# A minibinder interface on RNA 2',3'-cyclic phosphodiesterase

The target is an RNA 2',3'-cyclic phosphodiesterase from Desulfuromonadales, or possibly one domain of it, and the binder is a 63-residue minibinder.

Target sequence: MKTVRAFIAAPLDGPVFEKIVRLQQELSAALPSVRWVRPETMHLTLAFLGDISEESLEKIGGSMLSIGSVFAPVTVDVGGLGAFPSLKRPRVVWLGLQNANTLCDLQMTITDMLRQLQVSWDDKPFKPHLTLGRCRQPVPAIDQRLAPFMERQCGHLRISRLVLYESQLTARGAIHLPRYETPLTGPSGGRH

Starting binder: STLIVNITADGGNTAELRRILARILITLKLNGEYDEVIIYIRDEDDGSIERWHVRLKTIEVLN

Computed backbone of the complex, before any changes:
């Protein structure tokens, strides 16, 4: 049985993306030991699926259209730096997402779909963020080195579509191939 | 073929209603009986009605 490594994400674009790339360029100059992600690979991850069958990939791709039919585009605010698992043990440097309640509702709807389709995913609590770089070795006092950038705000990110990506590891790094996509075309109503 | 659904909900198009509708639409797509669904949502609080038109058989494939 052929399987593919897959994940669901929202791509980045627009004026906010330019500001994120500019911030990352400044960070890369200040912290050259961090392995900064290439801008063309940046995305907002909503679910990691691991290795799934082509049949599951097709079911997910088709069912994402149903999610796209009930959500309007989602806006979040981009700002704030942090690290996973912590600033004391940084493995991933990330940029935060604020005012993200509707994004969390969208993410929960995605995982409801995966449960309905009986597809497993990485079921860690959803922490909305954008990965900027990865630490392959210790970065001493990263909190002090990030401090000049901690208040940086990059603006509003408009999430207007979802993409189901296949991930392939190549000699030059990971390649993310879009396999299925849905626009978010739902009604803009709704109360909190 | 077309399915028409009428729903009355407290607060109209809430986050919980969107999750329920997504589950229903996924079920309808997997069953394959209908090409599209038209959903009318009446907000019980103010009487407003939203209309959603959903095509169940459209898939965009990017290779």

The site is largely helical. One stretch of the target runs from Gly62 to Phe71 and is rich in serines. Another runs from Thr102 to Leu117 and mixes hydrophobic side chains with Asp105, Asp112 and Gln116. A loop around Pro187 borders them. The binder faces this surface with helix 1 and strands 3 and 4.

Every structure and binding effect here comes from a computational prediction, and none is measured.

## Helix 1 and strand 2

Round 1 applies L25V/D43P to the starting binder, and predicted binding is much weaker. Beforehand, Leu25 on helix 1 grazes target Ser66, Ser69 and Val70, and Asp43 on strand 2 just reaches target Arg191. The variant cannot be placed reliably. Valine is a poor helix former and proline disrupts strand hydrogen bonding, so either edit could disturb the fold. Neither is kept.

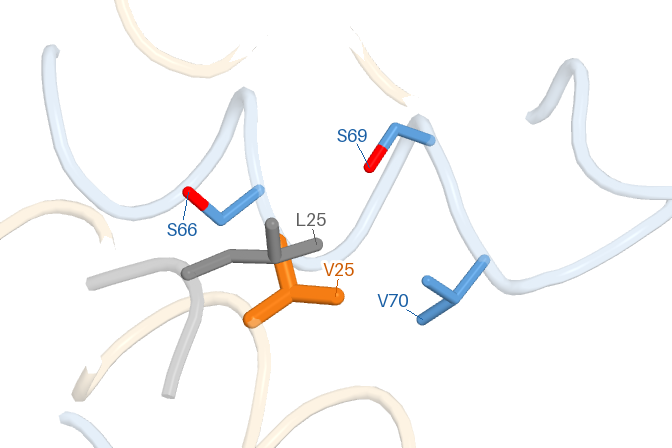
L25V beside target Ser66, Ser69 and Val70, with the old side chain in gray, the new one in orange and target residues in blue. Dashes in these pictures mark polar contacts in a single prediction; only those that persist from model to model count as bonds in the text.

In round 2, R19V/L30F is predicted to diminish binding. Binder Arg19 lies against target Met108 and forms a salt bridge with Asp112, while binder Leu30 meets target Leu117. Valine cannot supply that charge pair, a plausible cost, but the paired edits and an uncertain pose leave the cause open. The starting binder remains the best design so far.

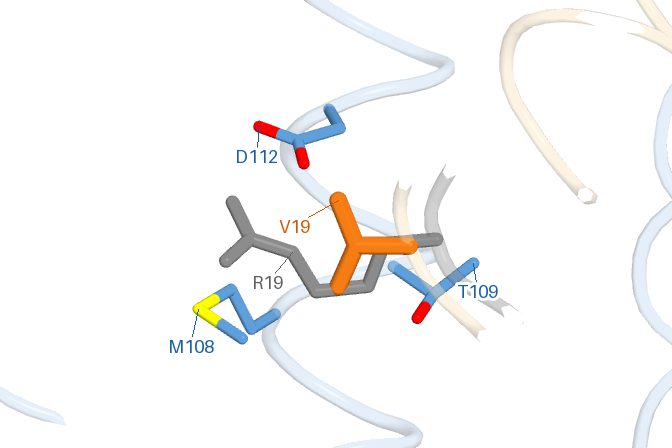
R19V with target Met108, Thr109 and Asp112.

## Strand 4, its adjoining loop and the middle of helix 1

Round 3 makes I59G, and the predicted effect is strongly positive. On strand 4, Ile59 rests against target Gly62, Leu65 and Tyr180. With glycine there, the binder shifts and the backbone at this position hydrogen bonds to target Ser69. Binder Asn13, Arg18 and Glu50 give up their packing against target Gly189, Val70 and Pro187, respectively. Removing the branched side chain may let the strand settle into a fit that outweighs those losses. I59G is carried forward.

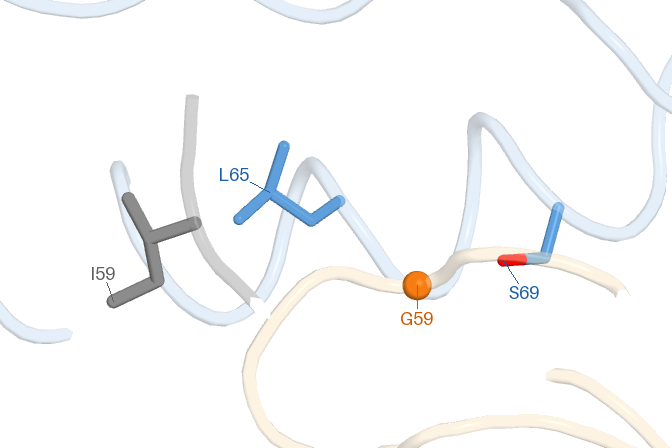
I59G near target Leu65 and Ser69, with the old binder laid onto the new pose.

With A22L in round 4, affinity is expected to fall sharply. Binder Ala22 makes only glancing contact with target Val70 and Thr109, and the leucine variant has no dependable pose. The likely reading is that alanine faces both target helices across a gap too narrow for leucine, so light contact need not mean spare room. Alanine stays.

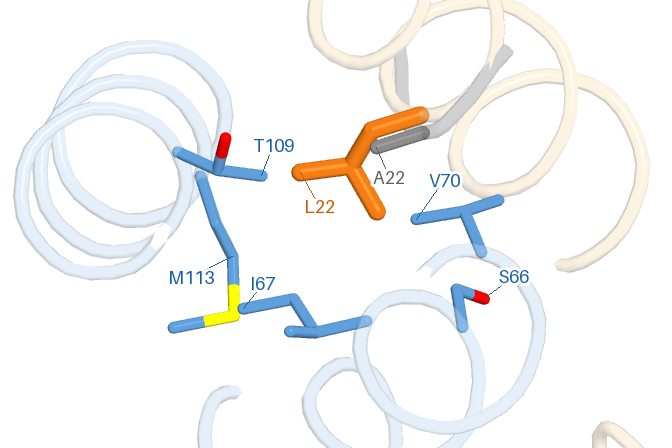
A22L among target Ser66, Ile67, Val70, Thr109 and Met113.

Round 5, K57R, leaves predicted binding about the same. Lysine and arginine at this binder loop position both merely brush target Leu65, so the swap preserves the charge and adds no contact. It is not adopted.

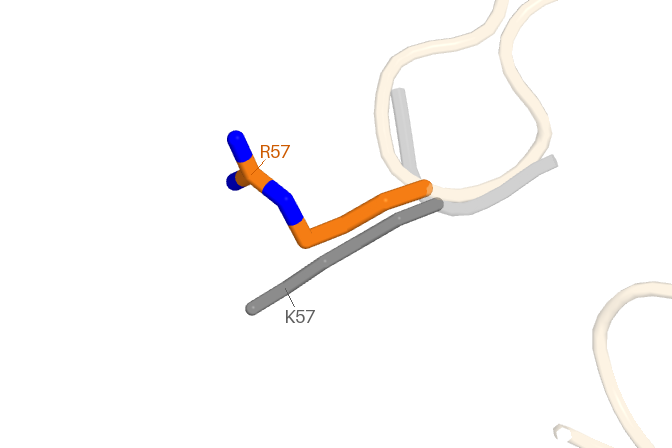
K57R, with no target residue close enough to be drawn.

## The contact face of helix 1 and the strands near target Ser69

Round 6 tries R19M/L30F, which is predicted to diminish binding greatly. Binder Met19 still touches target Met108 and Asp112 but cannot form a salt bridge, and binder Arg23 pairs with Asp112 instead. Phe30 lies against target Lys59, whereas Leu30 meets target Leu117. The substitute salt bridge apparently does not compensate, although the cost cannot be divided between the edits. Both are dropped.

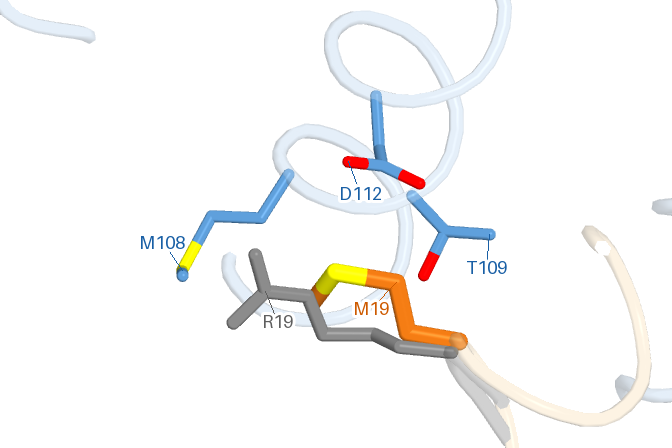
R19M with target Met108, Thr109 and Asp112.

Round 7 tries K29Y, which is predicted to boost binding. Binder Lys29 contacts target Gly62, and tyrosine extends that contact to Ser63. Such small residues plausibly leave a shallow surface on which an aromatic ring can lie. The hydrogen bond from binder Gly59 to target Ser69 disappears, suggesting that this bond alone does not explain the benefit of I59G. The best design so far now carries K29Y/I59G.

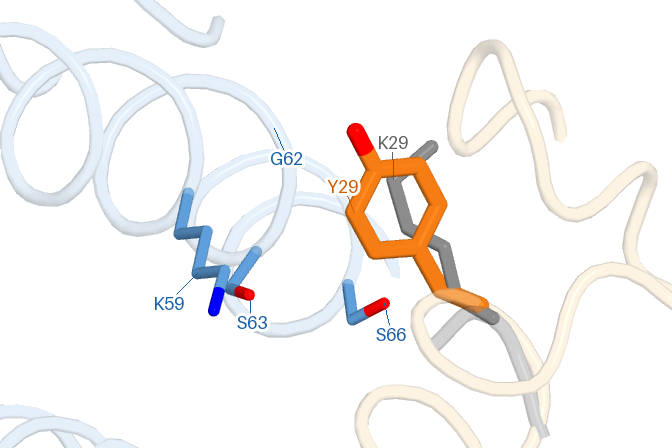
K29Y with target Lys59, Gly62, Ser63 and Ser66.

For V61L in round 8, the predicted effect is neutral. On strand 4, Val61 sits against target Ser69, while leucine meets target Gly186 instead. This looks like an even trade, and valine is retained.

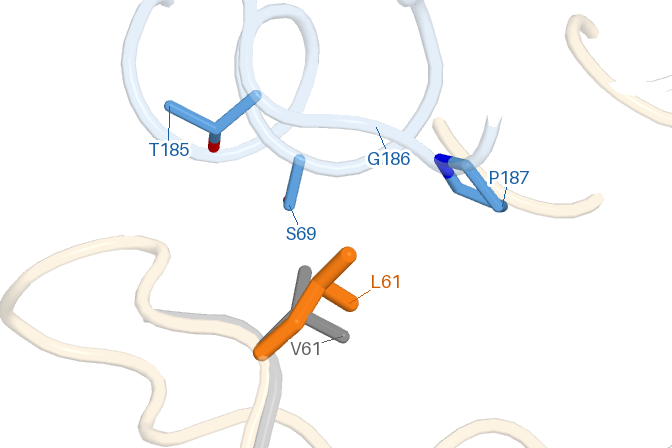
V61L beside target Ser69, Thr185, Gly186 and Pro187.

Round 9 introduces I26K/L30F, and predicted binding is far weaker. Binder Ile26 spans target Ser63, Met113 and Gln116, next to the contact between binder Leu30 and target Leu117. No trustworthy pose emerges for the variant. Burying a lysine charge in this partly hydrophobic patch would probably be costly, but phenylalanine may also contribute. The pair is set aside.

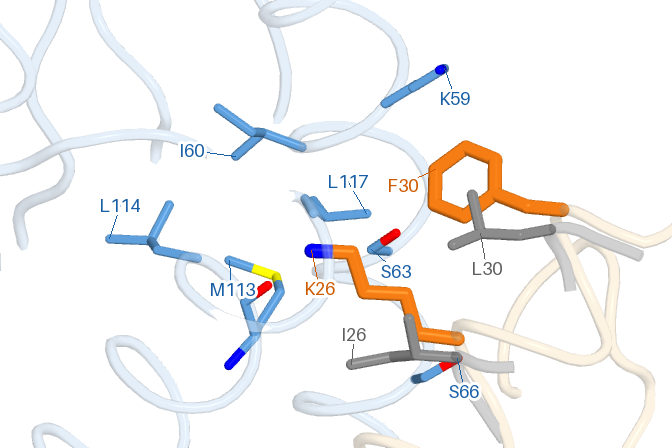
I26K/L30F laid onto the earlier design's pose, near target residues including Ser63, Met113 and Leu117.

V54N, in round 10, is expected to leave affinity essentially unchanged. Val54 on strand 3 skims target Ser69, and asparagine hydrogen bonds to it. The new bond may do little more than repay the cost of taking both polar groups away from water. The edit is not kept.

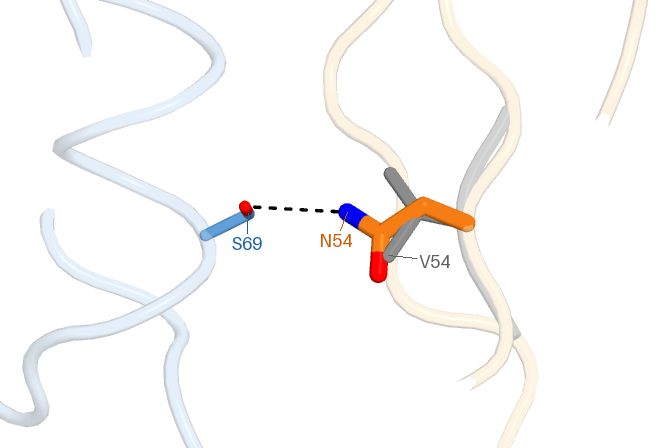
V54N beside target Ser69.

## The two ends of helix 1

Round 11 makes R18S, with a negative predicted effect. In the best design so far, binder Arg18 leans on target Phe71 and forms a salt bridge with Asp105. Serine keeps the Phe71 contact but loses the bridge, which suggests that arginine's reach and charge matter here. Arg18 stays.

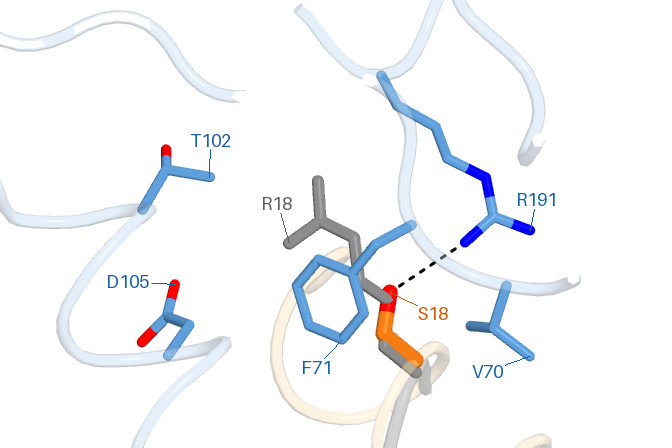
R18S with target Val70, Phe71, Thr102, Asp105 and Arg191.

In round 12, L30K is expected to reduce affinity. Lysine still reaches target Leu117, so no lost contact accounts for the result. More likely, a flexible, charged side chain is a poorer partner for that hydrophobic residue than leucine is. The binder keeps Leu30.

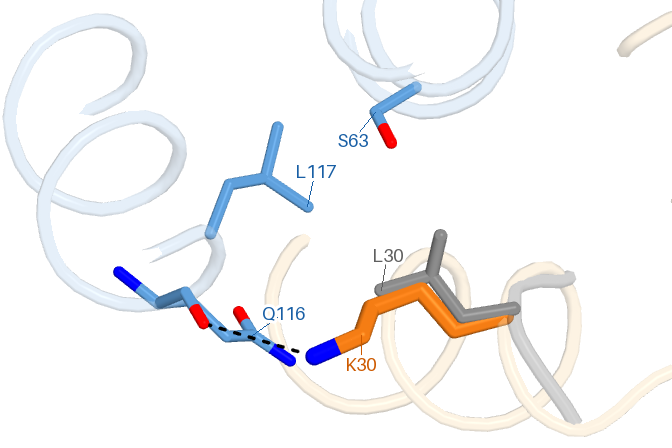
L30K with target Ser63, Gln116 and Leu117.

## Strand 3 and the region where helix 1 begins

Round 13 applies G11R/W52L, and predicted binding is stronger. Binder Gly11, in a loop, lightly touches target Arg191, while Arg11 finds no consistent partner. On strand 3, Trp52 contacts target Val70 and Pro187, and leucine keeps only Pro187. Meanwhile, binder Arg18 gains a hydrogen bond to the backbone of target Val70, and binder Gly59 regains its bond to target Ser69. A smaller residue at position 52 might free space around Val70, but neither edit is tested alone, so the credit belongs to the pair. Both are carried forward.

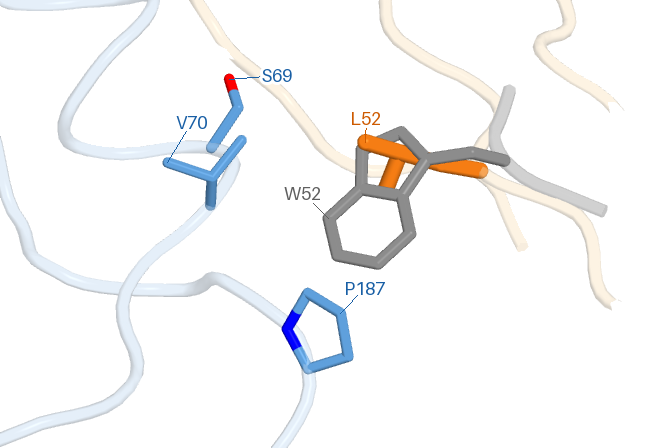
W52L with target Ser69, Val70 and Pro187.

For R18T/R19N in round 14, the predicted effect is strongly negative. Binder Thr18 still touches target Val70 and Phe71 but lacks the hydrogen bond to the Val70 backbone. Binder Asn19 loses the packing against target Met108 and offers Asp112 a hydrogen bond in place of a salt bridge. Binder Arg23 also loses its backbone bond to target Gln116, while binder Leu21 picks up target Val70. Short, neutral side chains seem unable to replace the two arginines together, and the edits are discarded.

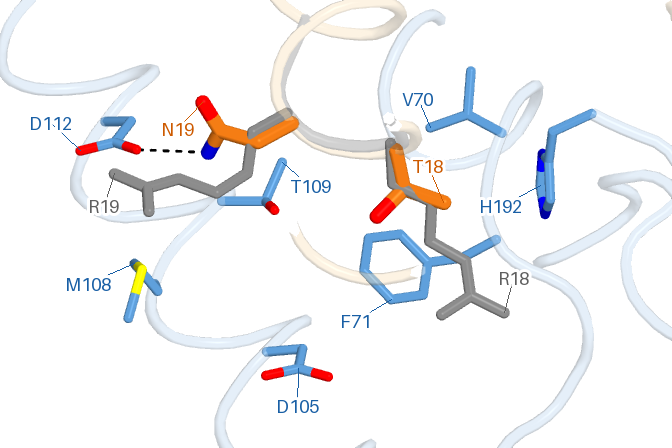
R18T/R19N near target residues including Val70, Phe71, Met108 and Asp112.

Round 15 makes L52R, with no appreciable change in predicted binding. Arginine rests on target Pro187 as leucine does, perhaps through its aliphatic stem. The hydrogen bonds from binder Arg18 to target Val70 and from binder Gly59 to target Ser69 both vanish, so neither appears decisive. Leu52 is retained.

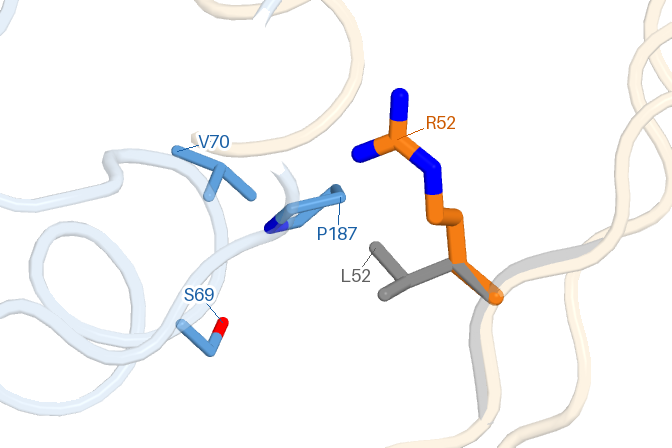
L52R with target Ser69, Val70 and Pro187.

## The interface as a whole

The best design overall carries G11R/K29Y/W52L/I59G. Its interface is modelled with confidence, and its predicted binding is much stronger than that of the starting binder.

Final binder: STLIVNITADRGNTAELRRILARILITLYLNGEYDEVIIYIRDEDDGSIERLHVRLKTGEVLN

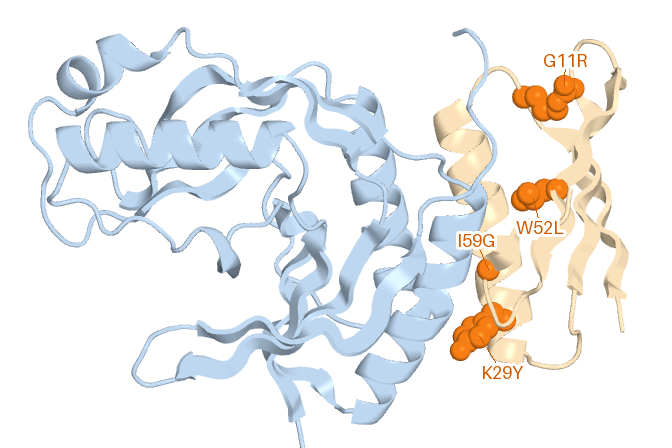
The whole final complex, with the target in pale blue, the binder in pale orange and the side chains that differ from the start as orange spheres.

The predictions favor a binder helix with long, positively charged side chains near its beginning: Arg18 against target Val70 and Phe71, and Arg19 across target Met108 to Asp112. Further along, they favor a small Ala22, an aromatic Tyr29 over target Gly62 and Ser63, and an aliphatic Leu30 on target Leu117. The modelled interface also has hydrophobic binder Ile26 against target Met113, binder Leu25 on target Ser66, and hydrogen bonds from binder Thr27 and the Arg23 backbone to target Gln116. Binder positions 19, 25 and 26 are edited only in pairs, so their individual needs are less certain.

On the binder's strands, the predictions favor glycine over isoleucine at position 59, near target Ser69. Position 52 accepts leucine or arginine against target Pro187, and positions 54 and 61, like loop position 57, tolerate the substitutions tried. The changes to avoid on this evidence are bulk at binder position 22, lysine at 30 and short, neutral replacements for the arginine pair. I26K, L30F, L25V and D43P also call for caution, since each appears only in combinations with weaker predicted binding.